Mutating a nanobody against a YD repeat-containing protein

The target is a YD repeat-containing protein from Pseudomonadota, or possibly one domain of it.

Target sequence: MQLTVSGYWILGMGIRFEVEYRALEAVLVNERVLVTFDWMAFDRNAPAQNFFCYDSSGNLLWRAPGIGMGAVDAYTGVTNETPLWVGNFSGFDCRIDETSGRVLETRFTK

Starting nanobody, numbered sequentially rather than by an antibody scheme: QVQLQESGGGLVQAGGSLRLSCAASGSISSINIMGWYRQAPGKQRELVAAINSRGLIGYANSVKGRFTISRDNAANTVYLQMNSLKPEDTAVYYCNVFIPEEGLTITEYWGQGTQVTVSS

Structure prediction before any mutation:
């Protein structure tokens, strides 16, 4: 379920909270708010680690790790909700454990 | 085993344009990601622009709207069109590629760099 992103605000479905970085996408899945931030807001010399999970009140639950691709390692958004798959600029799709944020597997897609 | 050769750098007045090119040669099966980085004196090297095999593009905010990255897959070449140049764009520009290898590893290669100098 896509939520509304307005600059630094996540809105919709009774959810309203402010985040630290410019958000590009927010998806509600099983009361978890999955946010993809603008990867250029982060260190451009290292993996962006720009995919975060919040509860419905805006408390951070986890931040997904990088996948070892340096400065081009940036999440691009949710590609499937259940199971959770997230695109990466590096050409990998990443299956992420929605409870812990761990990367369970990567699939080179191109 | 793979070599990258940048060209197109030089001296230009503020407001001017340059077009950088980087050709990859050697044993190349495919190129996953092509990108441009820059390093100004006394600063860390930073990503300027990158383009992946699907055509997705990332730009540093400082160059968005002024620089355009493109790639020619048949020529294994990446380009950076740099318009509206500013003195703060002065740096050595490096091209960078990621090439998939056997065993699902991806190897990173760097060019030697080309100097871009923007005078005020």
């Amino acid at each position: 379920m896509q939520l509304t992103v307005s600059g630094y605000w996540i809105l919709g479905m009774g959810i309203r909270f402010e985040v630290e970085y410019r958000a590009l996408e927010a998806v509600l899945v099983n009361e978890r708010v999955l946010v993809t931030f603008d990867w250029m807001a982060f260190d451009r010399n290292a993996p962006a680690q720009n995919f975060f999970c919040y509860d419905s009140s805006g408390n951070l639950l986890w931040r997904a790790p990088g996948i070892g691709m340096g400065a081009v390692d940036a999440y691009t958004g949710v590609t499937n909700e259940t199971p959770l798959w997230v695109g990466n600029f590096s050409g990998f799709d990443c299956r992420i454990d929605e409870t812990s944020g761990r990367v369970l597997e990567t699939r080179f897609t191109k | 085993q793979v070599q990258l050769q940048e060209s197109g750098g030089g001296l230009v007045q503020a407001g001017g344009s340059l077009r950088l090119s980087c050709a990859a040669s050697g044993s190349i099966s495919s190129i996953n990601i092509m990108g441009w980085y820059r390093q100004a004196p006394g600063k860390q090297r930073e990503l300027v622009a990158a383009i992946n095999s699907r055509g997705l593009i990332g730009y540093a905010n400082s160059v968005k709207g002024r620089f355009t990255i493109s790639r020619d897959n048949a020529a294994n070449t990446v380009y950076l069109q740099m318009n509206s140049l500013k003195p703060e764009d002065t740096a050595v520009y490096y091209c960078n590629v990621f090439i998939p290898e056997e065993g699902l590893t991806i190897t990173e290669y760097w060019g030697q760099g080309t100097q871009v100098t923007v005078s005020s």

All structures and binding effects here are computed predictions, not laboratory measurements.

What happens when the nanobody's CDR2 loop takes two mutations, isoleucine 57 to threonine and glycine 58 to methionine? Prediction: the design ranks better and becomes the template. Gly58 only grazes the target, whereas Met58 packs against target Trp39, Val72 and Phe89. Thr57 stays peripheral. A flexible, nonpolar side chain probably suits this hydrophobic patch, though the trial cannot apportion credit.

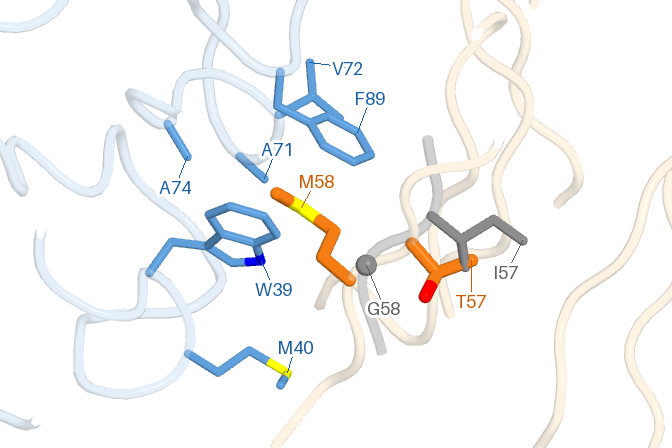
Isoleucine 57 to threonine and glycine 58 to methionine near target Trp39, Val72 and Phe89, with old side chains gray, new ones orange and target residues blue. Here and below, any dashes link polar atoms that lie close in one sampled model; the text counts only contacts that most of the models share.

How about asparagine 52 to arginine in CDR2, with proline 100 to threonine in CDR3? Prediction: affinity is much lower. Arg52 still lies against target Phe89 but trades asparagine's hydrogen bond to that residue's backbone for one to the backbone of target Lys110, apparently a poor exchange. Thr100 keeps proline's contact with target Phe108.

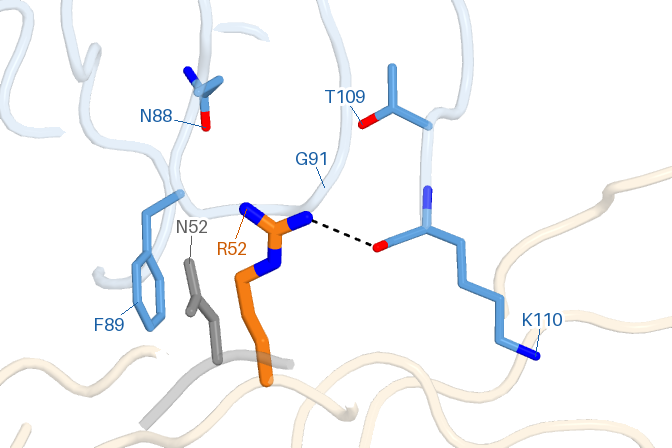
Asparagine 52 to arginine near target Phe89 and Lys110.

What do threonine 57 to proline and methionine 58 to tyrosine do together? Prediction: the pair ranks far worse. No reliable binding pose emerges, so new contacts cannot be read. Proline may distort CDR2 just where Met58 meets the target's hydrophobic patch.

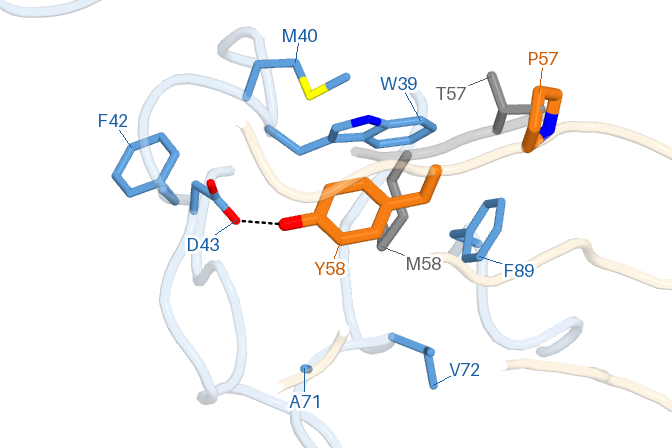
Threonine 57 to proline and methionine 58 to tyrosine near target Trp39, Val72 and Phe89.

What follows from tyrosine 59 to threonine in CDR2, plus proline 100 to asparagine? Prediction: a weaker binder is expected. Either residue at 59 just brushes target Met40, and either at 100 rests on target Phe108, while the nanobody's Met58 adds target Ala74. These contacts do not explain the decline.

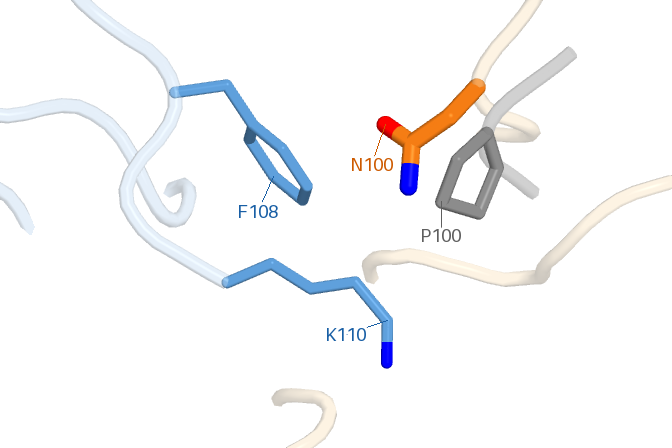
Proline 100 to asparagine near target Phe108 and Lys110.

How does CDR3 respond to phenylalanine 98 to asparagine and glutamate 101 to proline? Prediction: the pair stabilizes the complex and joins the template. Asn98 gives up most of phenylalanine's packing on target Met69 and Val72, but Pro101 settles against target Phe92 and Phe108, where glutamate had no lasting contact. The nanobody's Ile106 shifts from target Phe108 to Met69. Proline's nonpolar ring plausibly suits the aromatic surface and may also stiffen the loop.

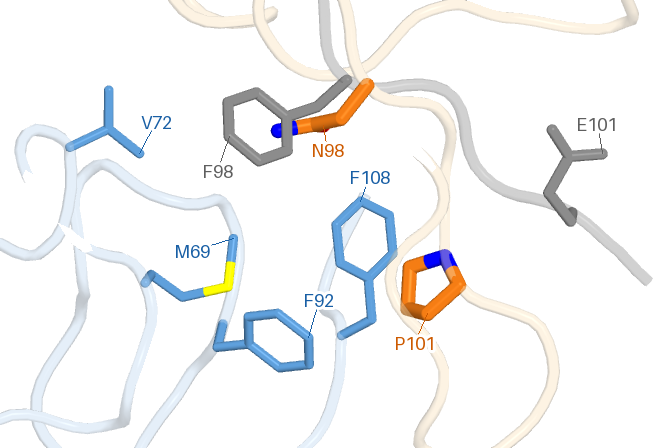
Phenylalanine 98 to asparagine and glutamate 101 to proline near target Met69, Val72, Phe92 and Phe108.

What is the effect of isoleucine 33 to phenylalanine in CDR1 and leucine 56 to tyrosine in CDR2? Prediction: the design ranks worse. Phe33 keeps target Ser90 but swaps Phe89 for Met69 and Val72. Tyr56 extends beyond target Phe89 to Trp39 and Thr76. The nanobody's Pro101, meanwhile, leaves target Phe92, so the larger rings may disturb the fit elsewhere.

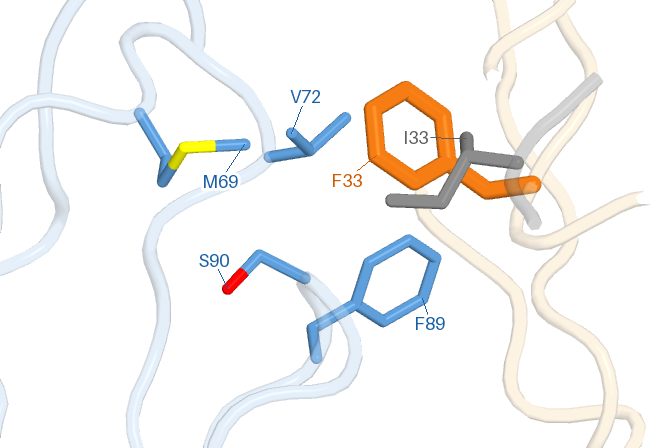
Isoleucine 33 to phenylalanine near target Met69, Val72, Phe89 and Ser90.

What about asparagine 32 to arginine in CDR1, with alanine 50 to proline in CDR2? Prediction: the complex is greatly destabilized, and the nanobody cannot be placed with confidence. In the template, Asn32 hydrogen-bonds to the backbone of target Ser90 and packs against Phe108, while Ala50 touches target Phe89. Arginine may be too long, or proline too restrictive for the backbone.

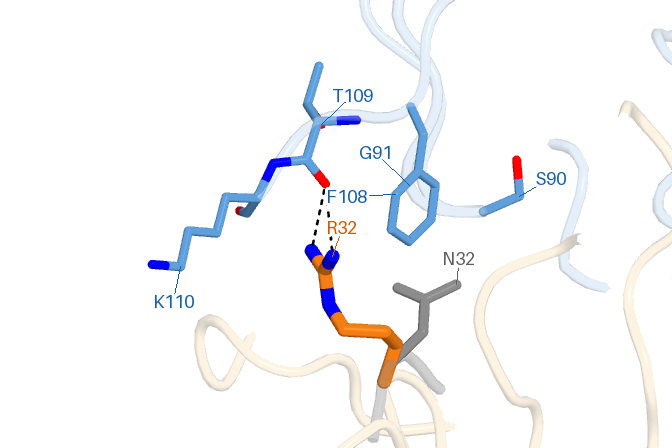
Asparagine 32 to arginine near target Ser90 and Phe108.

What does arginine 54 to aspartate do in CDR2? Prediction: affinity is higher, and the template now carries Asp54. Arg54 has no persistent partner in the preceding design, whereas aspartate lies against target Lys110 and forms a salt bridge with it. Putting a negative charge in place of a positive one beside lysine is the likely benefit.

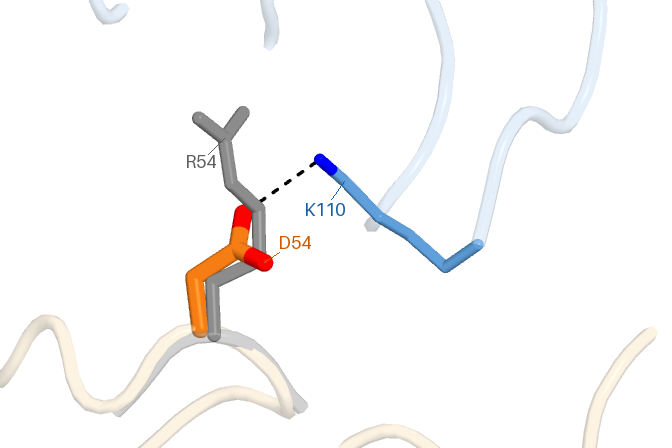
Arginine 54 to aspartate beside target Lys110.

How do asparagine 52 to methionine and proline 100 to isoleucine fare? Prediction: they rank far worse, with no dependable pose. Methionine cannot reproduce asparagine's side-chain hydrogen bonding, which may cost the link to the backbone of target Phe89. Replacing Pro100, which rests on target Phe108, could also contribute.

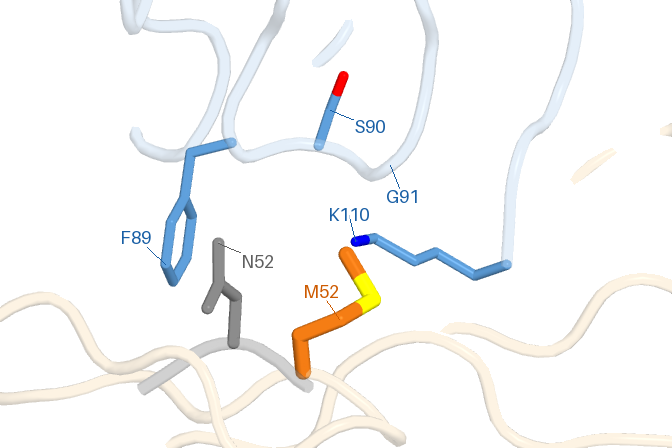
Asparagine 52 to methionine near target Phe89, Ser90 and Lys110.

What comes of threonine 57 to proline alongside proline 101 to tyrosine? Prediction: this should be a much weaker binder. In the current template, the backbone of Thr57 hydrogen-bonds to target Trp39. Pro57 loses that bond, and Tyr101 does not maintain the packing on target Phe92 and Phe108. Either loss could matter.

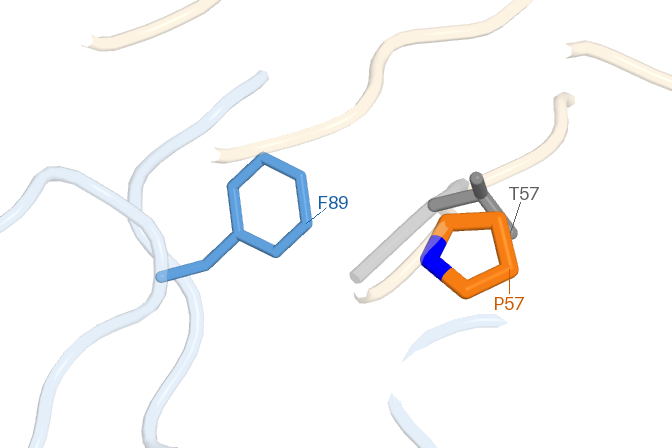
Threonine 57 to proline near target Phe89.

What if leucine 56 to asparagine is paired with proline 101 to glutamate? Prediction: affinity is far lower. Asn56 still meets target Trp39 and Phe89, but offers these rings a polar group. Glu101 lets go of target Phe92 and Phe108, and the nanobody's Asp54 no longer packs against target Lys110. The reversal at 101 hints that proline helped earlier, although it is not tested alone.

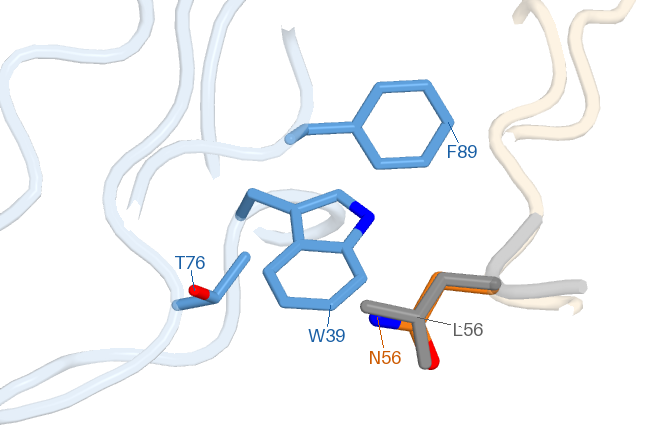
Leucine 56 to asparagine near target Trp39, Thr76 and Phe89.

How does CDR2 take isoleucine 51 to phenylalanine and serine 53 to glycine? Prediction: the design ranks worse. Faint contacts with target Phe89 and Lys110, respectively, disappear. So does the bond from the nanobody's Thr57 to target Trp39, although framework Asn61 gains one to the backbone of target Met40. The effect may be indirect, through loop shape.

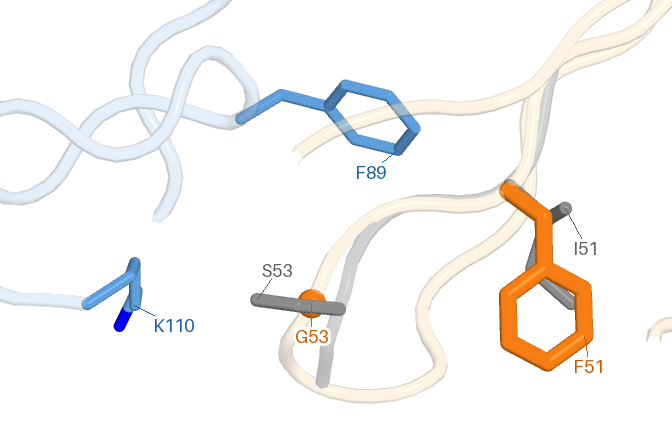
Isoleucine 51 to phenylalanine and serine 53 to glycine near target Phe89 and Lys110.

What does leucine 56 to tryptophan do by itself? Prediction: it destabilizes the complex. Both side chains pack against target Trp39 and Phe89, so the contacts offer no explanation. Leucine's compact shape may simply fit better.

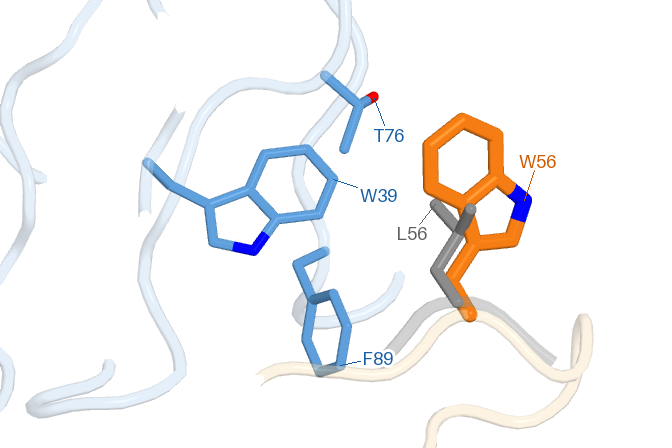
Leucine 56 to tryptophan near target Trp39, Thr76 and Phe89.

And aspartate 54 to glutamate with threonine 57 to methionine? Prediction: affinity is essentially unchanged, and the template stays. Glu54 preserves the salt bridge to target Lys110, and Met57 keeps the backbone hydrogen bond to target Trp39. Charge seems to count more than length at 54, while the bond at 57 does not require threonine.

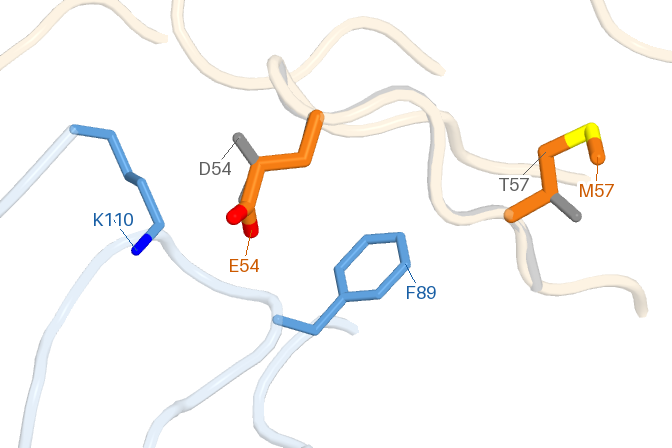
Aspartate 54 to glutamate and threonine 57 to methionine near target Phe89 and Lys110.

How does methionine 58 to tyrosine perform alone? Prediction: a weaker binder is expected. Tyr58 keeps target Trp39 and Phe89 and gains packing and a hydrogen bond with Arg44, but loses Val72. A rigid ring probably follows this hydrophobic surface less closely than methionine does.

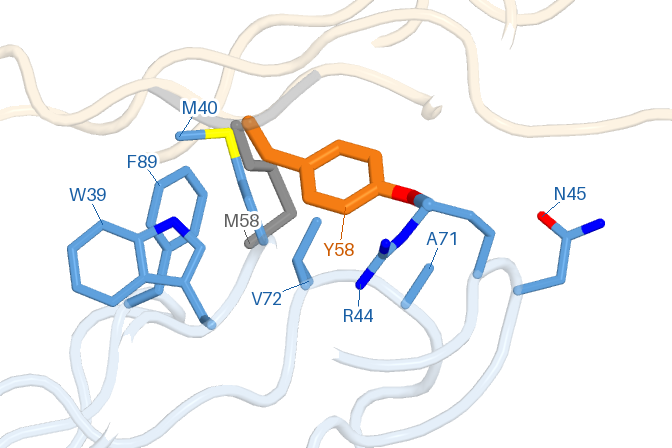
Methionine 58 to tyrosine near target Trp39, Arg44, Val72 and Phe89.

What happens when asparagine 52 to threonine accompanies methionine 58 to tyrosine? Prediction: the pair ranks far worse and yields no trustworthy pose. Tyr58 alone is less damaging, which implicates the mutation at 52, at least in this combination. Threonine may be too short to hydrogen-bond to the backbone of target Phe89.

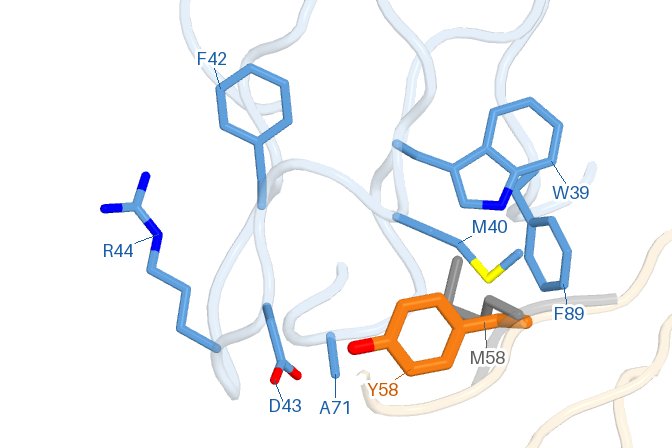
Methionine 58 to tyrosine, with the variant laid onto the earlier design's pose near target Trp39, Arg44 and Phe89.

What results from aspartate 54 to serine and proline 101 to threonine? Prediction: affinity is lower. Neutral Ser54 loses the salt bridge to target Lys110, and Thr101 disengages from target Phe92 and Phe108. The nanobody's Ile106 regains target Phe108, apparently without making up the difference.

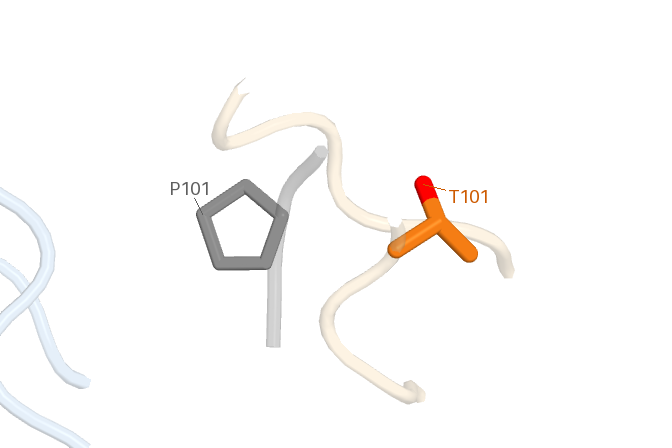
Proline 101 to threonine, with the old binder laid onto the new pose and no target residue close enough to draw.

How about isoleucine 33 to leucine with leucine 56 to arginine? Prediction: the complex is destabilized. Leu33 retains target Val72, Phe89 and Ser90. Arg56 stays on target Phe89 and gains packing and a hydrogen bond with Thr76, but leaves Trp39. That polar gain may not repay the lost hydrophobic contact.

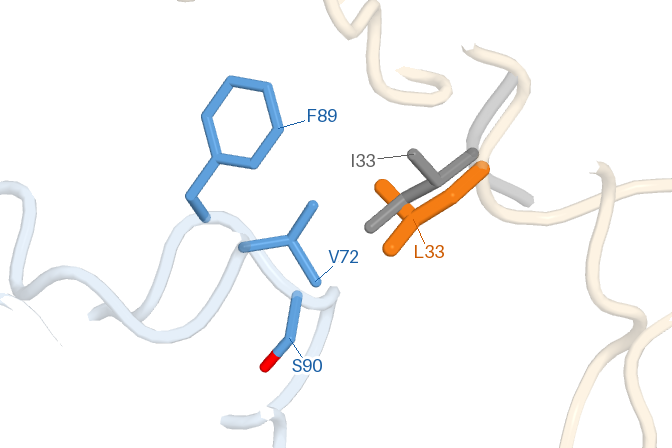
Isoleucine 33 to leucine near target Val72, Phe89 and Ser90.

The best design overall is the template carrying Asp54, Thr57, Met58, Asn98 and Pro101. It ranks far better than the starting nanobody, and its interface is modelled with confidence.

Final sequence: QVQLQESGGGLVQAGGSLRLSCAASGSISSINIMGWYRQAPGKQRELVAAINSDGLTMYANSVKGRFTISRDNAANTVYLQMNSLKPEDTAVYYCNVNIPPEGLTITEYWGQGTQVTVSS

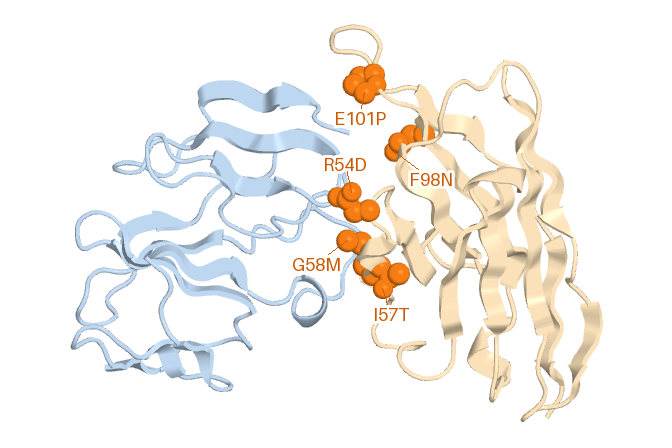
The final complex, with the target pale blue, the nanobody pale orange and side chains that differ from the start as orange spheres.

Against this target, the predictions favor a binder that covers two hydrophobic patches with moderately sized, nonpolar side chains. Around target Trp39, Val72 and Phe89, that means flexible Met58 and compact Leu56, supported by Ile33 and Ala50. Around target Phe92 and Phe108, it means Pro100 and Pro101, with Ile106 bridging target Phe92 and Met69.

They also favor precisely placed polar groups: Asn32 and Asn52 hydrogen-bonding to the backbone of target Ser90 and Phe89, an acidic residue at 54 facing target Lys110, and a backbone at 57 able to bond to target Trp39.

The predictions disfavor tryptophan at binder position 56 and tyrosine at 58, each tested alone. Proline at 57 and replacements of Asn52, Pro100 or Pro101 also look best avoided, though that evidence comes from paired mutations. A new hydrogen bond does not by itself raise predicted affinity, particularly when hydrophobic packing is given up for it.